Nanobody binding at a helical face of a DUF6966 protein

The target is a DUF6966 domain-containing protein from Hyphomicrobiales, possibly just one domain of it: MPLHPDILRFASALRELETHLCANDAPHWAHHIARCAASIEQSDYYGVERFLGLFGGMGSLNDLILHRNGQMLTTENDELRTLLTRSYEMADALRRERL

The starting nanobody, numbered sequentially along the chain and not by an antibody scheme: QVQLQESGGGLVQAGGSLRLSCAASGITLSNKAMAWYRQTPGKQRERIAIILNTGTTFYVDSVKGRFTISRDDAKNTMYLQMNSLIPEDTAVYYCNLLVARGGTATRFWGRGTQVTVSS

The two are predicted to dock like this:
């Protein structure tokens, strides 16, 4: 059975987020995102709750700031906020719709 | 063997346009992130445009509205359309391919192509 379009969009958003984290020296978070994406791609929708569970509390994904050589990366962090907001909104919508 | 080959650079007057191409061999560009970087003498290489695996694009402020990154999967080629060029755009331009899976990243670089914008 093919995945619902909203599920496919979410999986794709997670893979974009994974790529951005890899590109900017955040492999630990990239691995967490990759696990979420893999679950969703295999129709294990617990991946939605796993992703949402990465937010909240000190040191969560929402607190991540990308650095290189001790300097905060302004452009890359703006991009990260865009990708995180997009992915979070998709996940929250899927949870509310119980898809 | 993965190879990236830039073309389309050259000398252009201010206000002009150029289209850079980056042709890939040994790897398929579809579903992969690609970027354009540029470097001027004495400065670090700067990423100016990126296209992510599903087509999301980001640009640095200095090129927004003037440059457009795109990808043609059928030709296995990435492009940078550069409009309204100014002398400050003079640099060597490099294409970059990022392959990321499971949190691991590998980068491939082209050799670079010179763009010179005369006033």
């Amino acid at each position: 059975m093919p995945l619902h379009p909203d599920i496919l969009r979410f999986a794709s958003a997670l893979r974009e987020l994974e790529t951005h984290l890899c590109a900017n020296d955040a492999p630990h978070w990239a691995h967490h995102i990759a696990r979420c994406a893999a679950s969703i791609e295999q129709s294990d929708y617990y991946g939605v709750e796993r992703f949402l569970g990465l937010f909240g509390g000190m040191g969560s994904l929402n607190d991540l700031i990308l650095h290189r050589n001790g300097q905060m990366l302004t452009t890359e962090n703006d991009e990260l906020r865009t990708l995180l907001t997009r992915s979070y909104e998709m996940a929250d919508a899927l949870r509310r719709e119980r898809l | 063997q993965v190879q990236l080959q830039e073309s389309g650079g050259g000398l252009v007057q201010a206000g002009g346009s150029l289209r850079l191409s980056c042709a890939a061999s040994g790897i398929t560009l579809s579903n992969k992130a690609m970027a354009w970087y540029r470097q001027t003498p004495g400065k670090q290489r700067e990423r100016i445009a990126i296209i992510l695996n599903t087509g999301t694009t980001f640009y640095v402020d200095s090129v927004k509205g003037r440059f457009t990154i795109s990808r043609d999967d059928a030709k296995n080629t990435m492009y940078l359309q550069m409009n309204s060029l100014i002398p400050e755009d003079t640099a060597v331009y490099y294409c970059n391919l990022l392959v990321a899976r499971g949190g691991t990243a590998t980068r491939f670089w082209g050799r670079g192509t010179q763009v010179t914008v005369s006033s």

The site is largely helical. One stretch of the target presents Ser12, Glu16, Glu18, Thr19, His20, Cys22 and Ala23, with His31 nearby, and another presents Glu79, Thr82, Leu83 and Arg86. The nanobody's CDR2 spans both, its CDR3 lies along the first, and its framework Arg47 forms a salt bridge to Glu79. All structures and binding outcomes here are computed, not measured. Each variant is built on and compared with the best design so far, the template.

1. G103L replaces a CDR3 glycine whose backbone hydrogen-bonds to the target's Glu18. With this swap, predicted binding is greatly diminished. No reliable pose emerges. Glycine takes little room and allows unusual backbone angles, and the loop may need either property here.

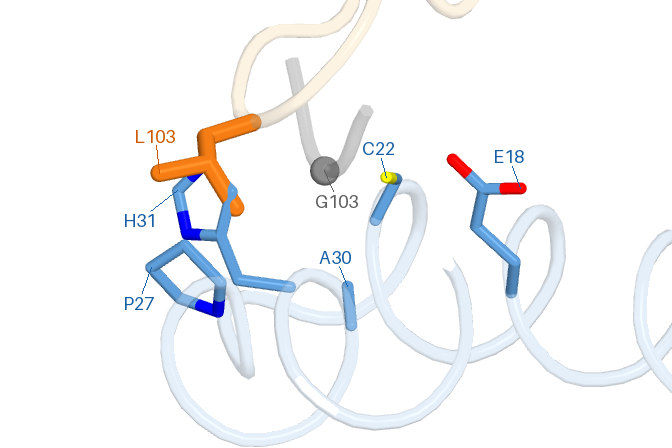
G103L on the earlier design's pose near target Glu18, Cys22 and His31, with the old side chain gray, the new one orange and target residues blue. Only one of the repeated predictions is pictured each time, with dashes for its possible hydrogen bonds; the text follows the consensus of the predictions, so the two can differ.

2. L52K/G103Y changes the same glycine and a CDR2 leucine that rests against the target's Glu16 and Leu83. The predicted effect is strongly detrimental. The complex is again too uncertain to read. Tyrosine may crowd the loop as leucine presumably does, but the lysine's share cannot be separated.

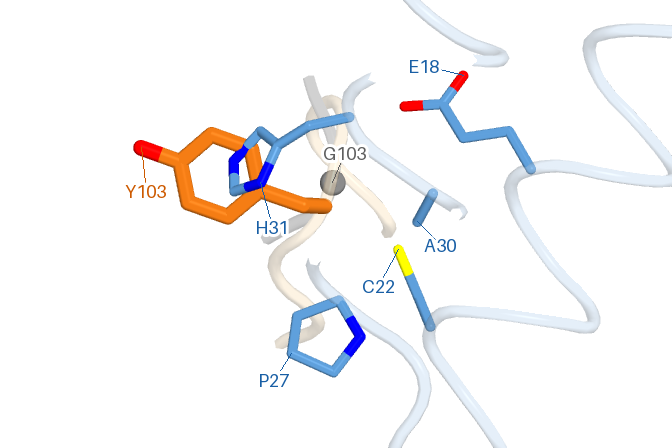
G103Y laid onto the earlier pose, near target Glu18, Cys22 and His31.

3. F58D/G103L combines the leucine swap with removal of a CDR2 ring that covers the target's Glu79, Thr82 and Leu83. In sum, it is a large predicted setback. No convincing arrangement is found. Aspartate beside Glu79 could be repulsive, but G103L fails just as badly alone.

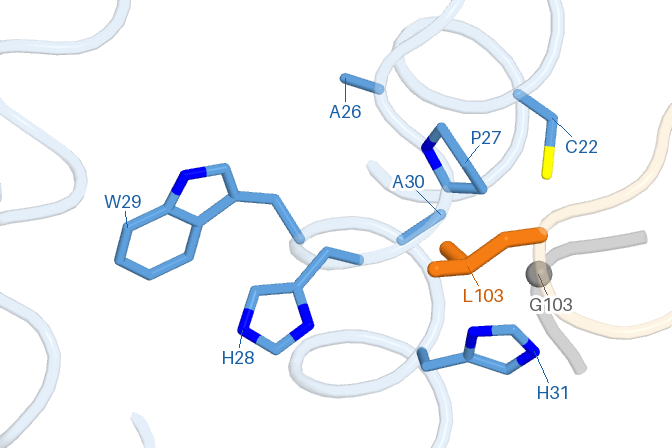
G103L laid onto the earlier pose, near target Cys22, Pro27 and His31.

4. L29I/G102D alters a CDR1 leucine with no lasting target contact and a CDR3 glycine whose backbone bonds to the target's Glu18 and His31. The computed call is better, and this becomes the template. Ile29 also makes no lasting contact, while Asp102 keeps only the Glu18 bond. The contacts do not explain the gain, and neither swap can be credited alone.

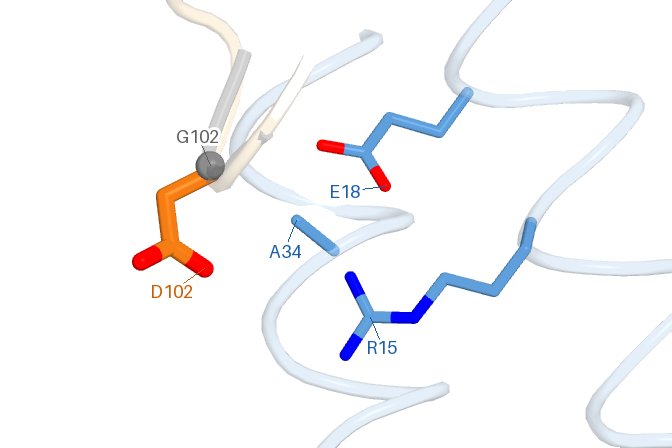
G102D with target Arg15, Glu18 and Ala34.

5. A33T enlarges a CDR1 alanine that just grazes the target's Thr19. Against the template, the predicted outcome is a loss. Thr33 does pack against Thr19, and the binder's Asn53 gains a hydrogen bond to the backbone of target Ser12. The added contacts leave the loss unexplained, though a branched side chain may fit awkwardly here.

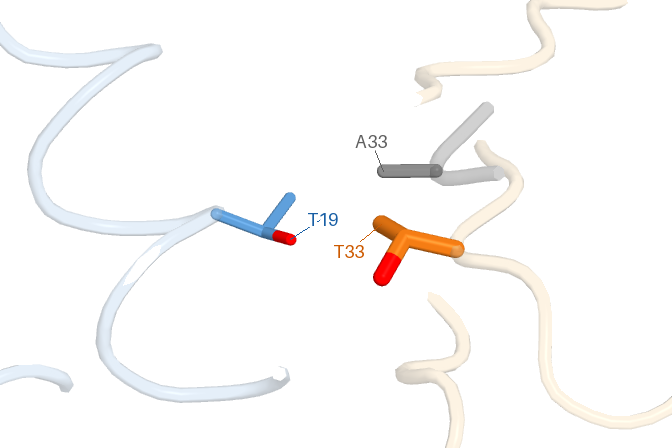
A33T beside target Thr19.

6. R107L removes a CDR3 arginine that hydrogen-bonds to the backbone of target Ala23. With leucine there, modelled binding drops sharply. The nanobody has no dependable placement. Leucine lacks both the reach and the hydrogen-bond donors of arginine, so an anchor at the edge of the site is probably lost.

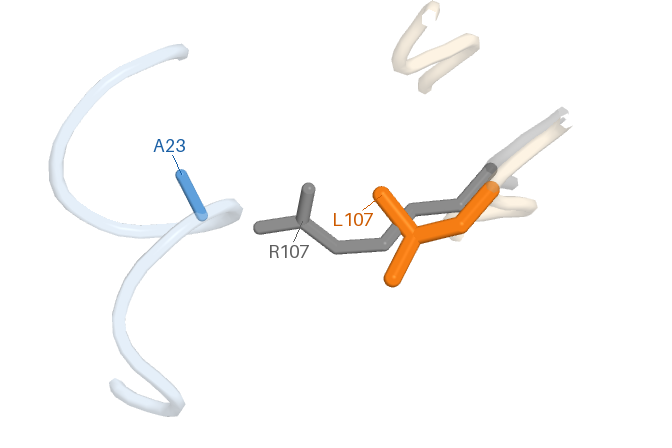
R107L laid onto the earlier pose, near target Ala23.

7. L98R/A105G changes two nonpolar CDR3 residues, Leu98 lying against the target's Thr19 and Ala23, and Ala105 against its Cys22. The effect on predicted binding is severely detrimental. No pose can be trusted. Burying a charge or losing a methyl group could each spoil this patch.

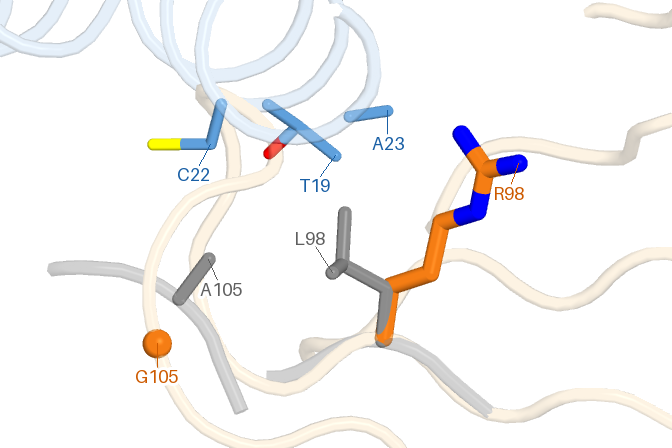
L98R/A105G laid onto the earlier pose, near target Thr19, Cys22 and Ala23.

8. T56H/R107V replaces a CDR2 threonine that hydrogen-bonds to the target's Glu16 and Arg86, along with the arginine that reaches Ala23. The pair amounts to a major predicted setback. The binding mode is unresolved. Valine plausibly shares leucine's shortcomings at 107, so little can be said about the histidine.

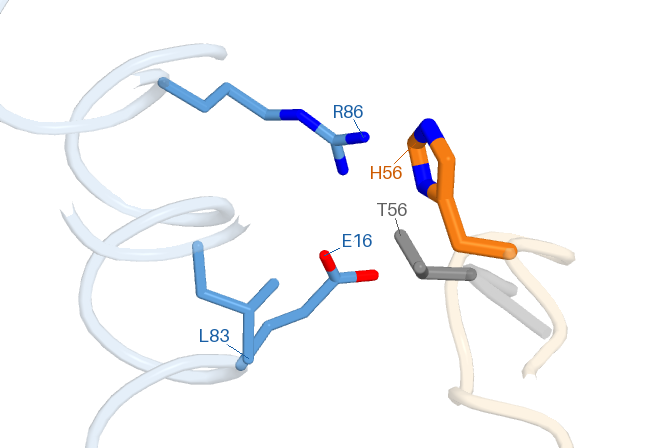
T56H laid onto the earlier pose, near target Glu16, Leu83 and Arg86.

9. T56D/G103A changes that same threonine and the glycine bonded to target Glu18. The computed call is far worse. Again there is no credible pose. Aspartate might suit Arg86 but repel Glu16, and even a methyl group may be too much at 103. Either swap could be responsible.

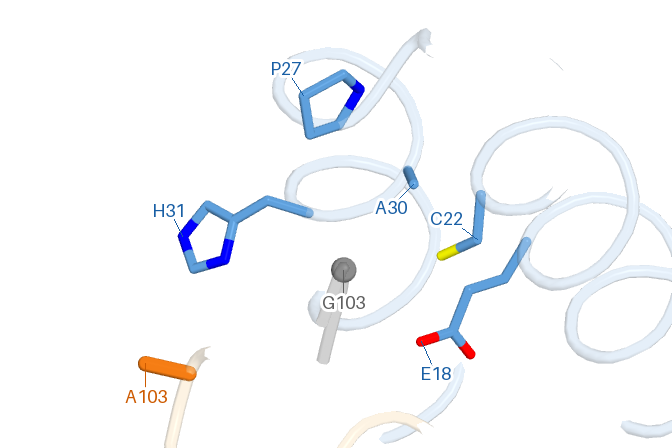
G103A laid onto the earlier pose, near target Glu18, Cys22 and His31.

10. L52Y puts an aromatic ring in place of the leucine touching target Glu16 and Leu83. The predicted outcome is a large gain, making this the new template. Tyr52 gives up Leu83, packs against Glu16, Thr19 and His20, and hydrogen-bonds to His20. The binder's Asn53 also bonds to the Ser12 backbone. That bond appears with A33T too, so the likelier cause is the tyrosine itself, whose broad ring and hydroxyl suit a partly polar helix surface.

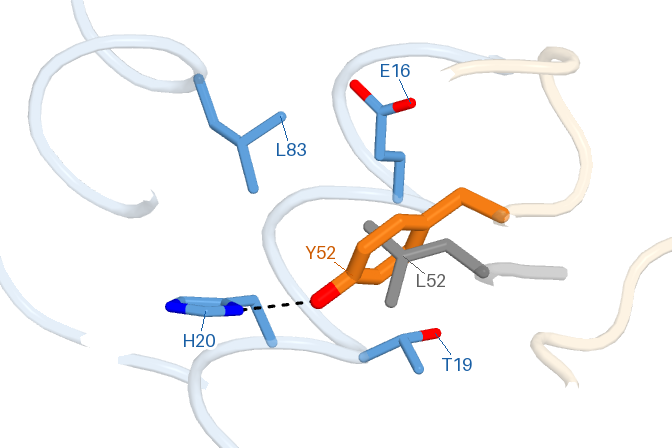
L52Y with target Glu16, Thr19, His20 and Leu83.

11. N53S shortens the CDR2 asparagine that bonds to the backbone of target Ser12 and leans on Glu16. Predicted binding is much diminished. Ser53 hydrogen-bonds to Glu16 instead, and the interface rearranges. Tyr52 leaves the target's Thr19 and His20 for Glu79 and Leu83, while the binder's Thr54 bonds to Arg86. Asparagine's reach seems to keep CDR2 in register.

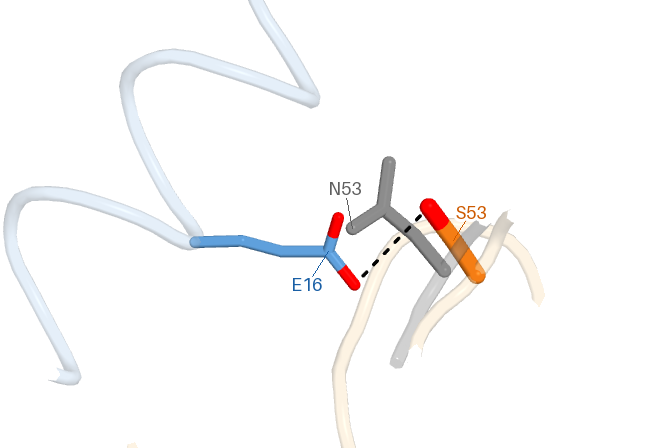
N53S beside target Glu16, with the old binder laid onto the new pose.

12. N53S/R107Q repeats that swap and changes Arg107, which in this template only brushes target Ala23. The modelled effect is strongly detrimental. Neither new residue holds a steady contact, and Tyr52 no longer packs against the target's His20. N53S alone does comparable damage, so the cost of glutamine is unclear.

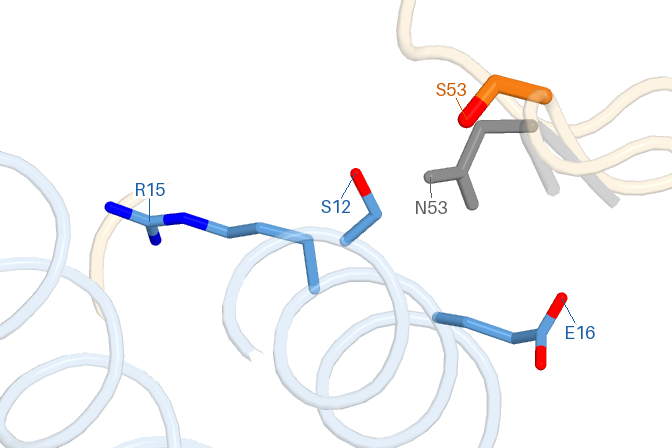
N53S with target Ser12, Arg15 and Glu16.

13. T54S takes a methyl group from a CDR2 threonine that packs against the target's Ser12 and Glu16 and hydrogen-bonds to the latter. This is a predicted setback. Ser54 keeps the bond but not the packing, Asn53 shifts from the backbone of Ser12 to its side chain, and Tyr52 loses its packing on His20. The methyl probably helps seat the whole loop.

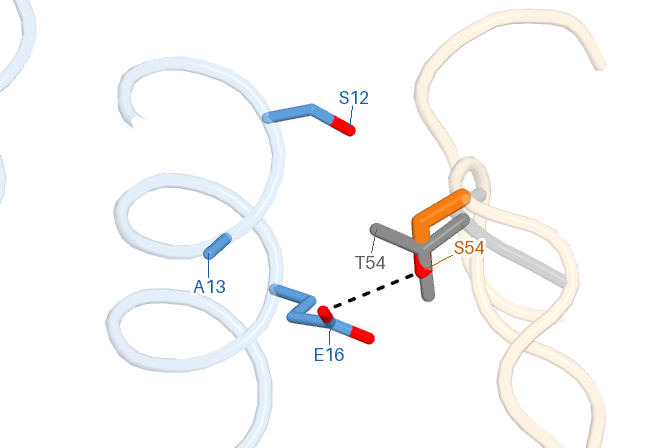
T54S with target Ser12, Ala13 and Glu16.

14. L98I/A100T changes two CDR3 residues that touch target Thr19, with Leu98 also reaching Ala23 and Ala100 reaching Cys22. The computed call is better, and both swaps pass into the template. Ile98 retains only Thr19, whereas Thr100 packs against Glu18, Thr19 and Cys22 and hydrogen-bonds to Thr19. The threonine looks the likelier contributor, but neither swap is tested alone.

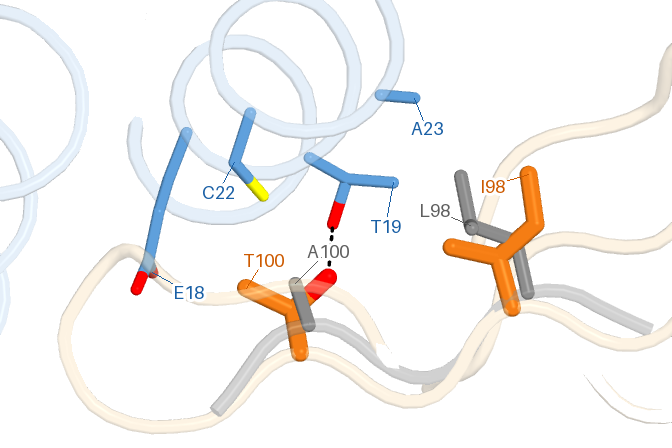
L98I/A100T with target Glu18, Thr19, Cys22 and Ala23.

15. I98V/D102P trims the isoleucine on target Thr19 and replaces Asp102, now only in glancing contact with the target's Glu18, His31 and Ala34. The predicted outcome is a heavy loss. Val98 merely skims Thr19 and Ala23, and Pro102 has no lasting contact. The bonds from Gly103 to Glu18 and from Asn53 to the Ser12 backbone both disappear. Proline may distort the loop, and valine may be too short.

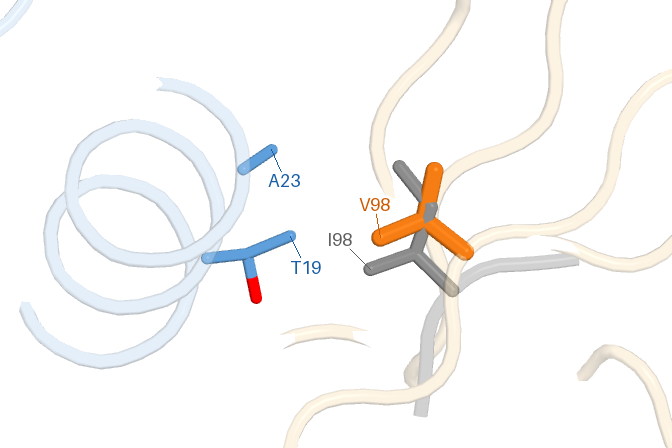
I98V with target Thr19 and Ala23.

16. F58L/T104Y replaces the ring over the target's Glu79, Thr82 and Leu83, and a CDR3 threonine that grazes its Cys22. Modelled binding is greatly diminished. Leu58 reaches only Glu79, and Tyr104 still hardly meets Cys22. The binder's Arg47 switches from Glu79 to Glu76, Thr56 loses Arg86 and Ile98 loses Thr19, although Asn53 gains bonds to Ser12 and the Glu16 backbone. I suspect that losing the ring lets the nanobody slip, but the tyrosine may contribute.

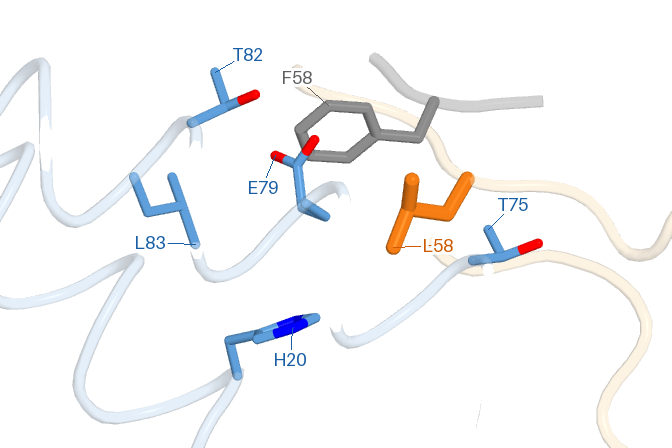
F58L with target Glu79, Thr82 and Leu83.

17. D102S replaces the aspartate that lightly touches the target's Glu18, His31 and Ala34. The predicted effect is neutral, and the template stays. Ser102 makes a backbone hydrogen bond to His31, suggesting that the negative charge is not essential here.

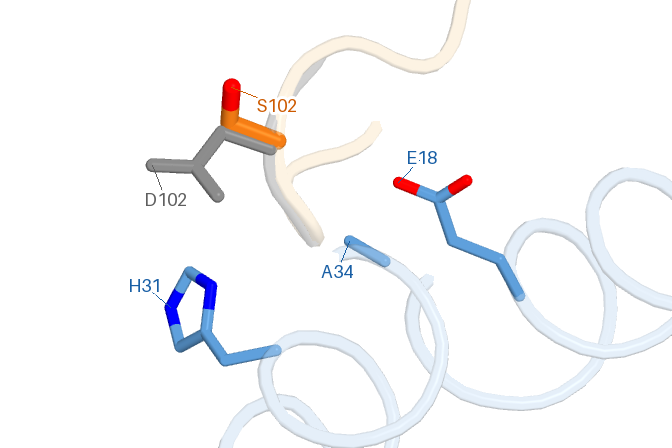
D102S with target Glu18, His31 and Ala34.

The best design carries L29I/L52Y/L98I/A100T/G102D. It has a confidently modelled interface and is predicted to bind far better than the starting nanobody: QVQLQESGGGLVQAGGSLRLSCAASGITISNKAMAWYRQTPGKQRERIAIIYNTGTTFYVDSVKGRFTISRDDAKNTMYLQMNSLIPEDTAVYYCNLIVTRDGTATRFWGRGTQVTVSS

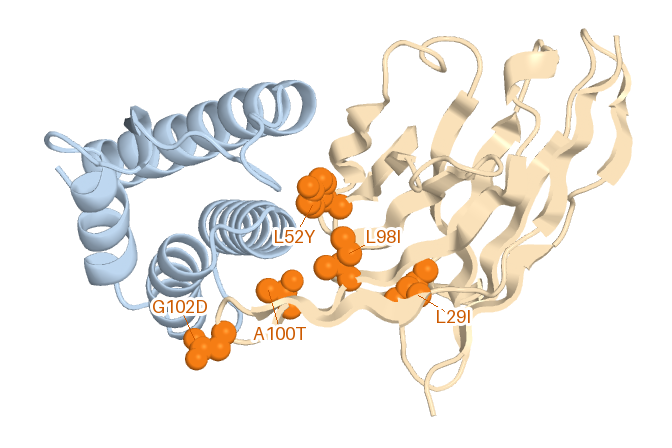
The final complex, with the target pale blue, the binder pale orange and side chains that differ from the start as orange spheres.

The predictions favor a closely fitted CDR2. That means tyrosine at 52 against the target's Glu16, Thr19 and His20, asparagine at 53 reaching the Ser12 backbone, and threonine at 54 for both packing and a bond to Glu16. Thr56 bridging Glu16 and Arg86, and Phe58 covering Glu79, Thr82 and Leu83, look worth keeping, though they are only ever changed alongside other residues. Framework Arg47 pairs with Glu79 but is untested.

In CDR3, the predictions favor Ile98 with Thr100 around the target's Thr19, glycine at 103 beside Glu18, and arginine at 107 for the Ala23 backbone, with Ala105 retained against Cys22. Position 102 accepts aspartate or serine. They argue against bulk at 103, an aliphatic residue at 107, serine at 53 or 54, and threonine at 33. Charge at 98 and proline at 102 are also suspect, on the weaker evidence of paired swaps.